Replacements in a minibinder against a DUF1508 protein

The target is a DUF1508 domain-containing protein from Neisseriaceae.

Target sequence: MSGKFEISASSNGKFLFNLKARNGQVILTSQLFDSLHHAVEAAQALQQDNKLADRIHRKVSTAGEPYFSIHGDGDKVIARSQMYSSNTAMEKGIDSVLEHAPQALLVDTTAE

Starting binder: QRLDGMSPAEFLRYFRSRGGLSPEELLRRFRAFLRRNFGIDEDEFDMAEGMPPEDQLDQFLIWAQRAERRR

The two are predicted to dock like this:
Amino acid sequence: MSGKFEISASSNGKFLFNLKARNGQVILTSQLFDSLHHAVEAAQALQQDNKLADRIHRKVSTAGEPYFSIHGDGDKVIARSQMYSSNTAMEKGIDSVLEHAPQALLVDTTAE
Amino acid sequence: QRLDGMSPAEFLRYFRSRGGLSPEELLRRFRAFLRRNFGIDEDEFDMAEGMPPEDQLDQFLIWAQRAERRR
Repeated sequence: MSGKFEISASSNGKFLFNLKARNGQVILTSQLFDSLHHAVEAAQALQQDNKLADRIHRKVSTAGEPYFSIHGDGDKVIARSQMYSSNTAMEKGIDSVLEHAPQALLVDTTAE
Repeated sequence: QRLDGMSPAEFLRYFRSRGGLSPEELLRRFRAFLRRNFGIDEDEFDMAEGMPPEDQLDQFLIWAQRAERRR
């Protein structure tokens, strides 16, 4: 069993992906894309990136909660994690992205 | 738990219901609200530069709601 890049539509008709772990937990939520094709391409780019770990940026919110984002071309944020309760929990979330992304199935829930 | 008591969705509903704000002004207020009350970094705001205001509102709401679920 593997994780999933689950593609869905927003309420405004844009598209996004969520990277889900094998247990169904959402690890990443992407930026919005104008088309299904762009969302699929973005998920595939993460899946195929041999240096994905280098695109991870560790952050701390104003409230002191650790989280991370994934940066793409031009250092643009393309996906964001949930908030974590500790740095240790965040690092496990990063490990989960690196474990699941390469083998995750692309699942289109938009019925396109 | 929130400093001002509004969720991101409540904020947008409130200011939309009042009327009279351009999409640009609503976006400016929403960004300020998120910056003060939720963990949205400046480069997360900056990635949407160039999008129409309504698309930026949609983008930031989705990310803010994801962050909200941990509270």

Nothing here is measured in a lab: every structure and every effect is a computer prediction.

As a result of asparagine in place of binder Arg70, predicted affinity falls sharply, and the mutant has no reliable bound pose. This loop arginine makes no lasting contact with the target, so the contacts do not explain the loss. The starting binder remains the working design.

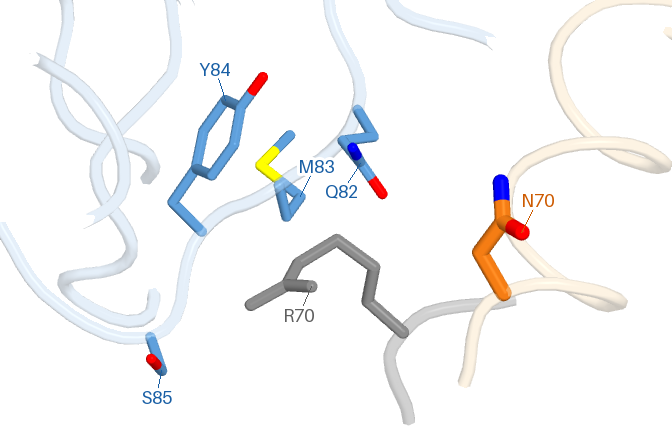
Asparagine in place of Arg70, overlaid on the earlier pose near target Gln82 and Met83, with the old side chain gray, the new one orange and target residues blue. The close-ups each come from a single predicted structure, whose polar contacts are dashed; the discussion ignores those that don't recur across predictions.

Introduced into the working design, asparagine in place of Asp41, aspartate in place of Glu44 and glutamate in place of Asp58 produce a predicted loss in binding. Binder Asp41 and Glu44 both form salt bridges with target Lys59, and Glu44 also pairs with target Arg80. The neutral Asn41 and shorter Asp44 keep none of these, and the binder shifts, bringing Asp44 to target Thr62. New hydrogen bonds there and from Glu58 to target Ser11 apparently do not compensate. All three are dropped.

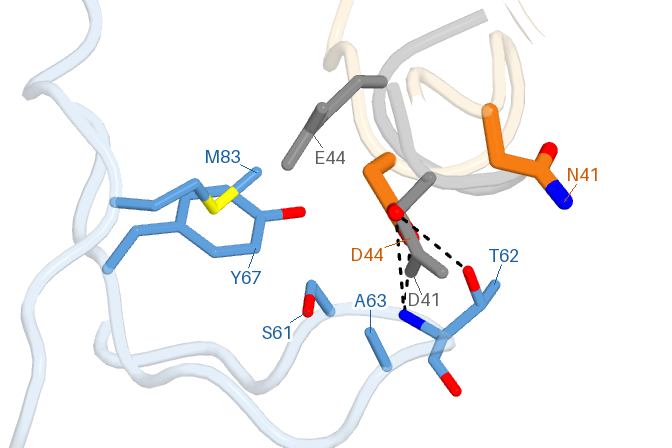
Aspartate in place of Glu44 and asparagine in place of Asp41 near target Ser61, Thr62 and Tyr67, with the old binder overlaid on the new pose.

Swapping in aspartate in place of Glu44 and methionine in place of Arg66 is predicted to leave a weaker binder. The pose shifts again, with Asp44 at target Thr62, and binder Asp41 and Asp43 lose their salt bridges to target Lys59. Met66 only grazes target Val26 and Thr29, which the arginine contacts directly. The recurring shift suggests that position 44 needs glutamate's reach. Neither replacement is kept.

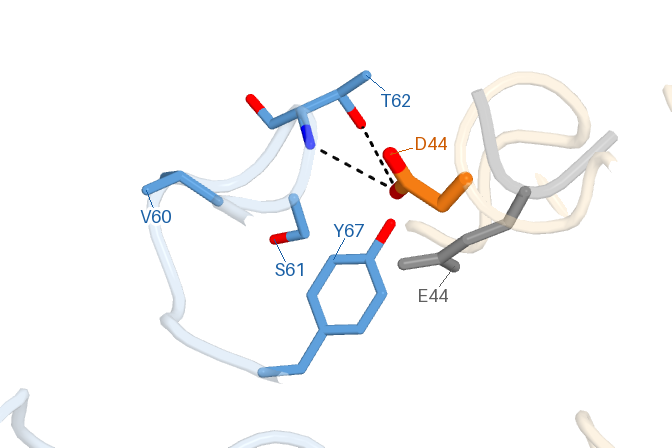
Aspartate in place of Glu44 near target Ser61, Thr62 and Tyr67, with the old binder overlaid on the new pose.

Adding tryptophan in place of Glu44 should make binding much weaker, and no dependable complex emerges. The glutamate, on helix 3, bridges target Lys59 and Arg80 and hydrogen bonds to target Tyr67. A bulky neutral ring cannot form those salt bridges, which probably explains the loss. Glu44 stays.

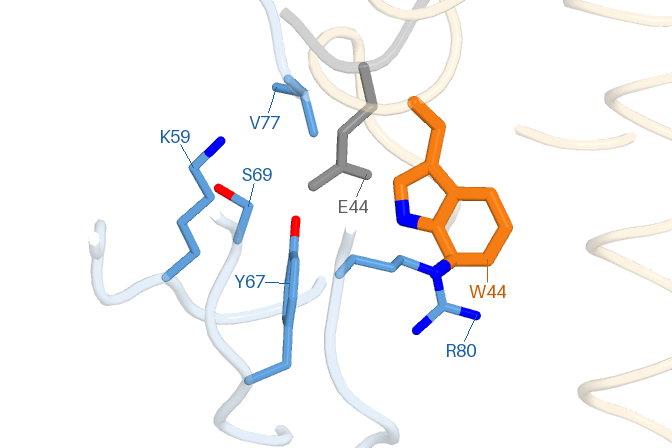
Tryptophan in place of Glu44, with target Lys59, Tyr67 and Arg80.

With tyrosine in place of Glu44, leucine in place of Asp58 and methionine in place of Gln59, computed affinity drops steeply. The pose is uncertain. Besides the charge at 44, the mutant gives up the polar groups on helix 4 that hydrogen bond to target Ser10 and the backbone of target Leu32. Any of these could matter, and the set is discarded.

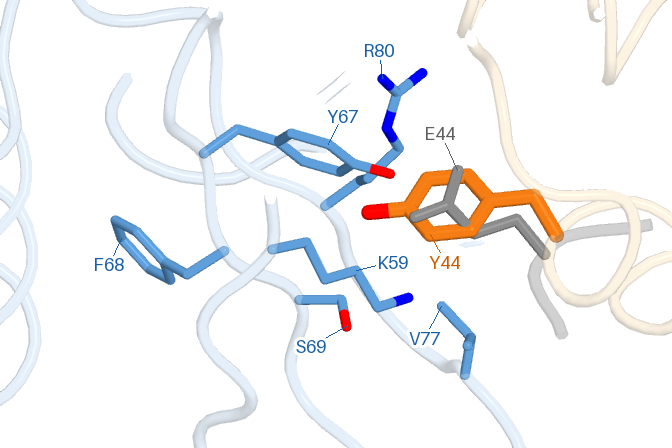
Tyrosine in place of Glu44, overlaid on the earlier pose beside target Lys59, Tyr67 and Arg80.

Introduced alone, asparagine in place of Arg66 produces a large predicted loss in binding, with no settled pose. From helix 4, the arginine lies against target Val26 and hydrogen bonds to target Thr29. A short polar side chain probably covers this patch poorly. The working design is unchanged.

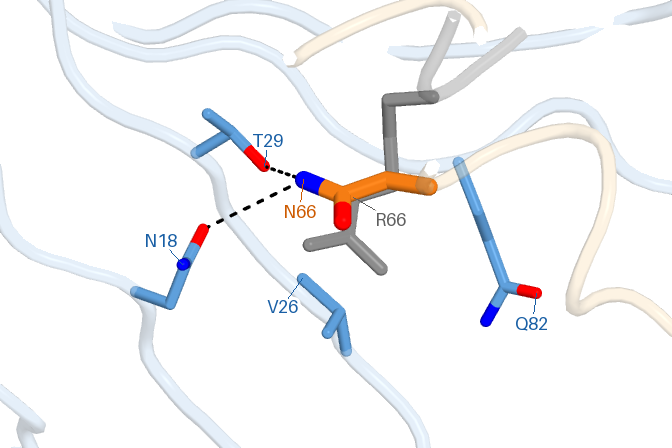
Asparagine in place of Arg66, with target Val26 and Thr29.

Swapping in alanine in place of Gly39 and asparagine in place of Arg70 is expected to give a stronger binder. Ala39 keeps the loop's backbone hydrogen bond to target Arg80, and its methyl group adds packing against target Ser61 and Met83. Asn70 has no persistent contact. Since Asn70 alone does badly, the alanine makes the difference, perhaps by filling a small gap and stiffening the loop. This mutant becomes the working design.

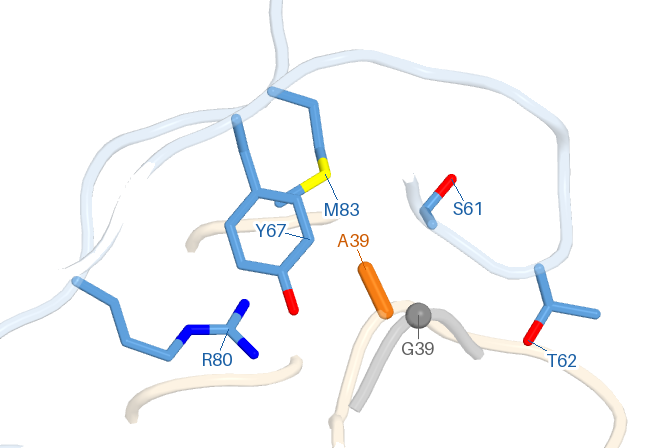
Alanine in place of Gly39, with target Ser61, Arg80 and Met83.

Adding isoleucine in place of Ala39, glutamine in place of Met47 and histidine in place of Gln59 should weaken binding greatly. The mutant cannot be placed with confidence. Isoleucine may crowd the alanine's niche, glutamine is more polar than the methionine resting on target Gln31 and Val77, and histidine may miss Gln59's hydrogen bond to the target Leu32 backbone. The effects cannot be separated, and none is retained.

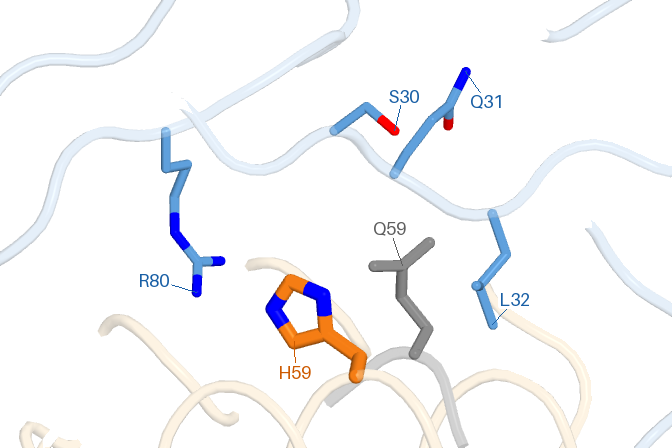
Histidine in place of Gln59, with target Gln31 and Leu32.

As a result of serine in place of Ala39, glutamate in place of Asp43 and glutamate in place of Ala67, modelled affinity decreases sharply. No convincing pose remains. Both binder alanines touch target Met83, so polar groups may be unwelcome beside that nonpolar side chain. The part played by Glu43, which keeps the charge that pairs with target Lys59, is unknown. The mutant is set aside.

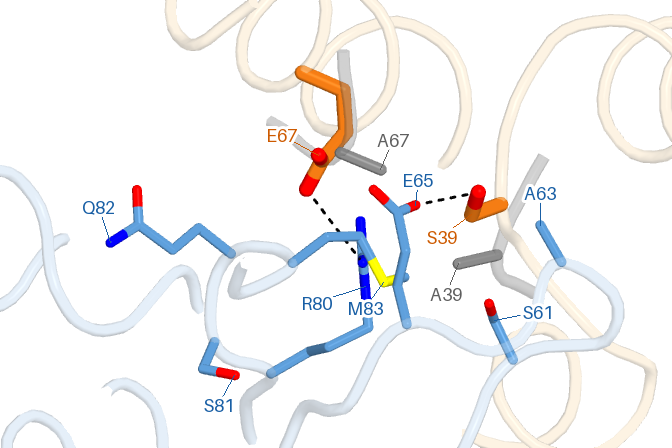
Serine in place of Ala39 and glutamate in place of Ala67, with target Ser61, Arg80 and Met83.

In the working design, histidine in place of Arg35, tryptophan in place of Glu44 and histidine in place of Gln59 produce a large computed loss in binding. The pose is unresolved. Binder Arg35, on helix 2, only brushes target Thr62, whereas Trp44 removes two salt bridges and has already done badly alone, so it could account for the result. Nothing carries forward.

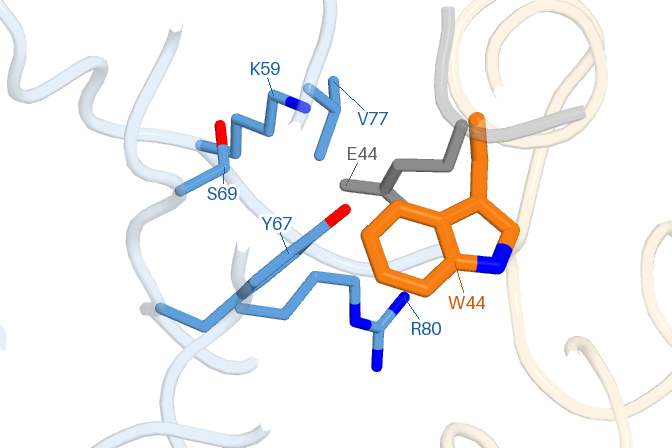
Tryptophan in place of Glu44, overlaid on the earlier pose beside target Lys59, Tyr67 and Arg80.

Swapping in glutamate in place of Asp58 is predicted to make a stronger binder. The aspartate hydrogen bonds to target Ser10 and rests against target Asn12 and Leu32. Glutamate keeps all this and adds hydrogen bonds to the Asn12 side chain and the backbone of target Ser11 and Asn12. One more methylene seems to carry the carboxylate into this loop's hydrogen bond donors. Glu58 joins the working design.

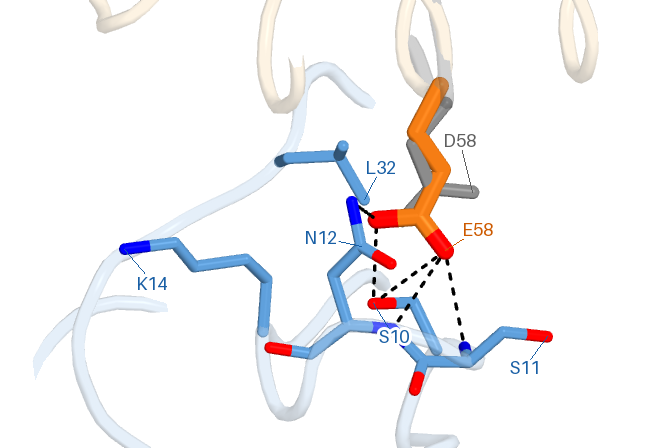
Glutamate in place of Asp58, with target Ser10, Ser11, Asn12 and Leu32.

Adding serine in place of Asp55, glutamate in place of Arg66 and isoleucine in place of Ala67 should make binding weaker. Ser55 loses the salt bridge to target Lys14. Glu66 still touches target Thr29 but loses the hydrogen bond there and the contact with target Val26, while Ile67 leans on target Arg80 instead of Met83. The cost may be spread along helix 4, and all three are left behind.

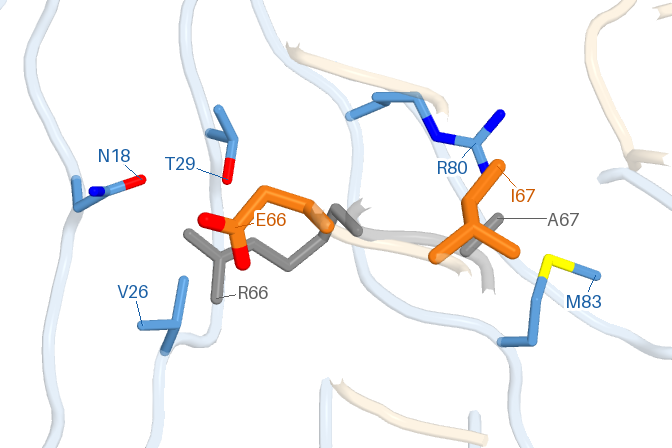
Glutamate in place of Arg66 and isoleucine in place of Ala67, with target Val26, Thr29, Arg80 and Met83.

With glutamate in place of Asp43, serine in place of Glu54 and leucine in place of Arg66, predicted affinity increases. Glu43 keeps the salt bridge to target Lys59 and reaches target His57 and His71. Ser54 preserves a backbone hydrogen bond to target Asn12. Leu66 trades a hydrogen bond for broader packing across target Val26, Thr29, Ser81 and Gln82, and binder Asn70 now hydrogen bonds to the target Met83 backbone. Both Glu43 and Leu66 plausibly help, though neither is tested alone. All three enter the working design.

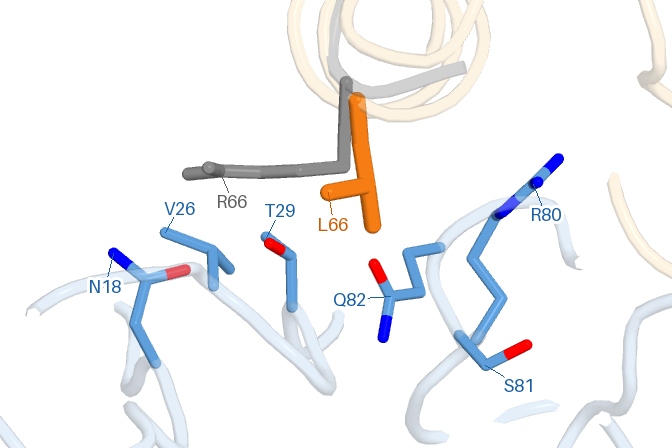
Leucine in place of Arg66, with target Val26, Thr29, Ser81 and Gln82.

Introduced together, leucine in place of Met51, arginine in place of Glu58 and methionine in place of Leu66 produce a steep predicted loss in binding, without a trustworthy pose. Binder Met51 is peripheral, and Met66 stays nonpolar, though differently shaped. Arginine is the likeliest cause, since it cannot accept the hydrogen bonds that Glu58 takes from the target's Ser10 to Asn12 stretch. The working design stands.

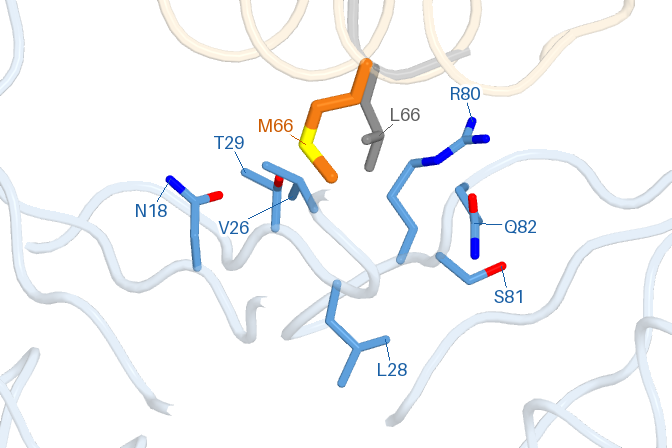
Methionine in place of Leu66, overlaid on the earlier pose near target Val26, Thr29, Ser81 and Gln82.

Swapping in asparagine in place of both Glu44 and Met47 is expected to leave a far weaker binder. Asn44 manages a hydrogen bond to target Arg80 but no salt bridges, and binder Asp41 also lets go of target Lys59. Asn47 leaves target Gln31 and hydrogen bonds to the target Val77 backbone. Neutral hydrogen bonds seem a poor exchange for the charged network, and both replacements are dropped.

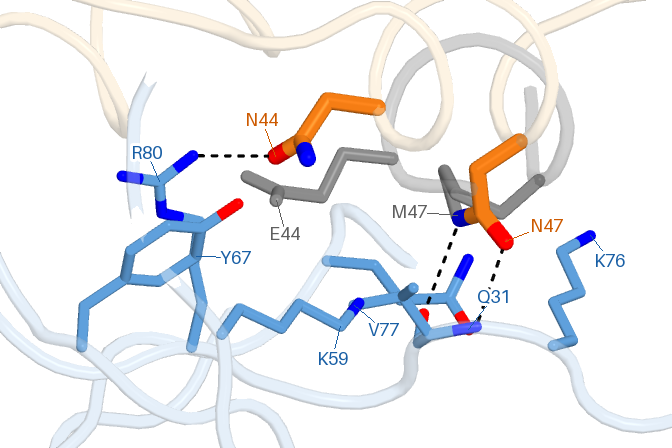
Asparagine in place of Glu44 and Met47, with target Gln31, Lys59, Val77 and Arg80.

Adding valine in place of Ile40 and leucine in place of Ala67 should make binding much weaker. No reliable complex is found. Binder Ile40 has only glancing contact with target Tyr67 and Arg80, while Ala67 sits against target Met83. Leucine may be too large there, though valine could also disturb the binder's own packing. Neither is kept.

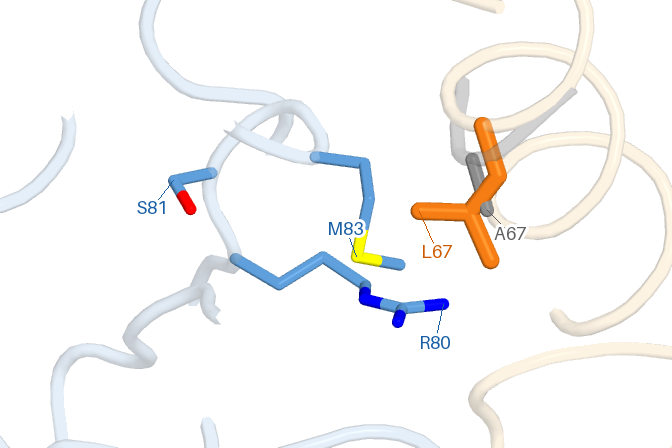
Leucine in place of Ala67, with target Arg80, Ser81 and Met83.

As a result of glycine in place of Met47, computed affinity decreases. Packing on target Gln31 and Val77 gives way to a backbone hydrogen bond with target Lys76. Elsewhere, binder Glu43 loses target His57, and binder Leu66 loses target Val26 and Thr29. The methionine probably helps seat the whole binder, and glycine may also loosen helix 3. Met47 stays.

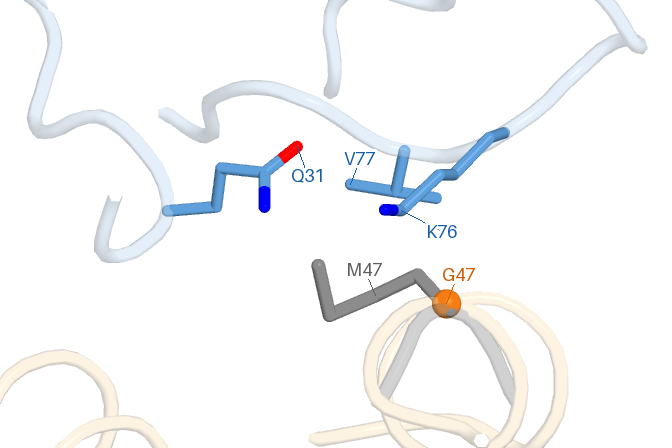
Glycine in place of Met47, with target Gln31, Lys76 and Val77.

Introduced into the working design, histidine in place of Ala39 and serine in place of Asp55 produce a large predicted loss in binding. His39 keeps the backbone hydrogen bond to target Arg80 but lies against target Ser61 and Ala63 instead of Tyr67. Ser55 gives up the salt bridge to target Lys14, and binder hydrogen bonds to target His57 and from Ser54 to target Asn12 disappear. Added bulk and lost charge may both contribute. The mutant is discarded.

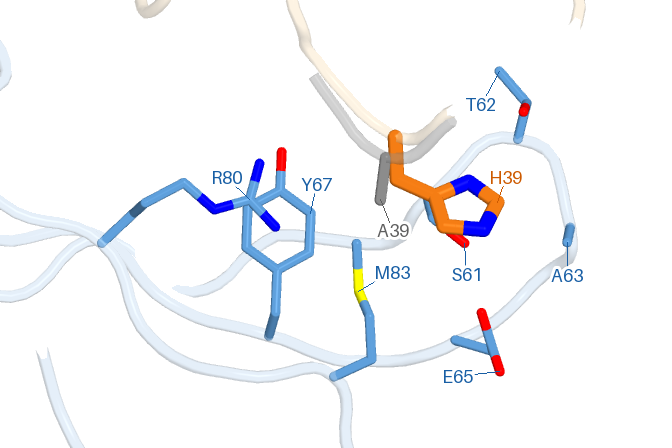
Histidine in place of Ala39, with target Ser61, Ala63, Tyr67, Arg80 and Met83.

The best design overall carries Ala39, Glu43, Ser54, Glu58, Leu66 and Asn70. It has a confidently modelled interface and is predicted to bind far better than the starting binder.

Final binder: QRLDGMSPAEFLRYFRSRGGLSPEELLRRFRAFLRRNFAIDEEEFDMAEGMPPSDQLEQFLIWAQLAERNR

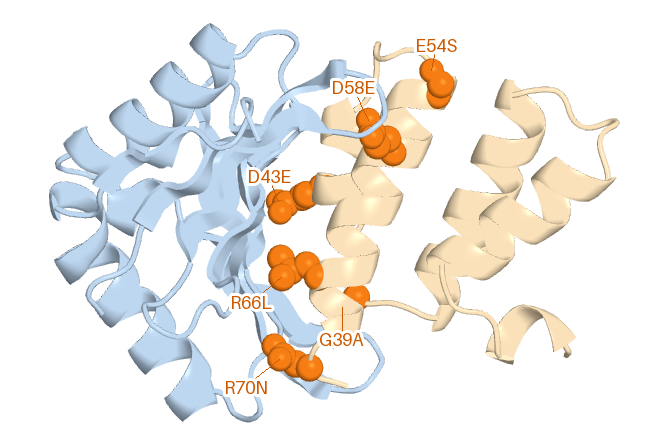
The final complex, with the target pale blue, the binder pale orange and side chains that differ from the start as orange spheres.

Against this target, the predictions favor acidic side chains with enough reach. Binder Asp41, Glu43 and Glu44 gather around target Lys59, with Glu44 also engaging target Arg80 and Tyr67; every mutant that shortens or neutralizes position 44 fares worse. On helix 4, Glu58 suits target Ser10 to Asn12 better than aspartate does, and Asp55 pairs with target Lys14.

Between and beside these polar anchors, the predictions favor close packing: binder Met47 on target Gln31 and Val77, Gln59 on target Leu32, and Leu66 across target Val26 and Thr29. Binder Trp63, never varied, packs from target Thr29 to Arg80 and hydrogen bonds to the strand's backbone. Alanine is preferred at binder positions 39 and 67 beside target Met83, where larger or polar residues appear only in poorer mutants, though always with other replacements. The clearest things to avoid are an aromatic ring at 44, glycine at 47, asparagine at 66, and Asn70 in the starting binder without Ala39.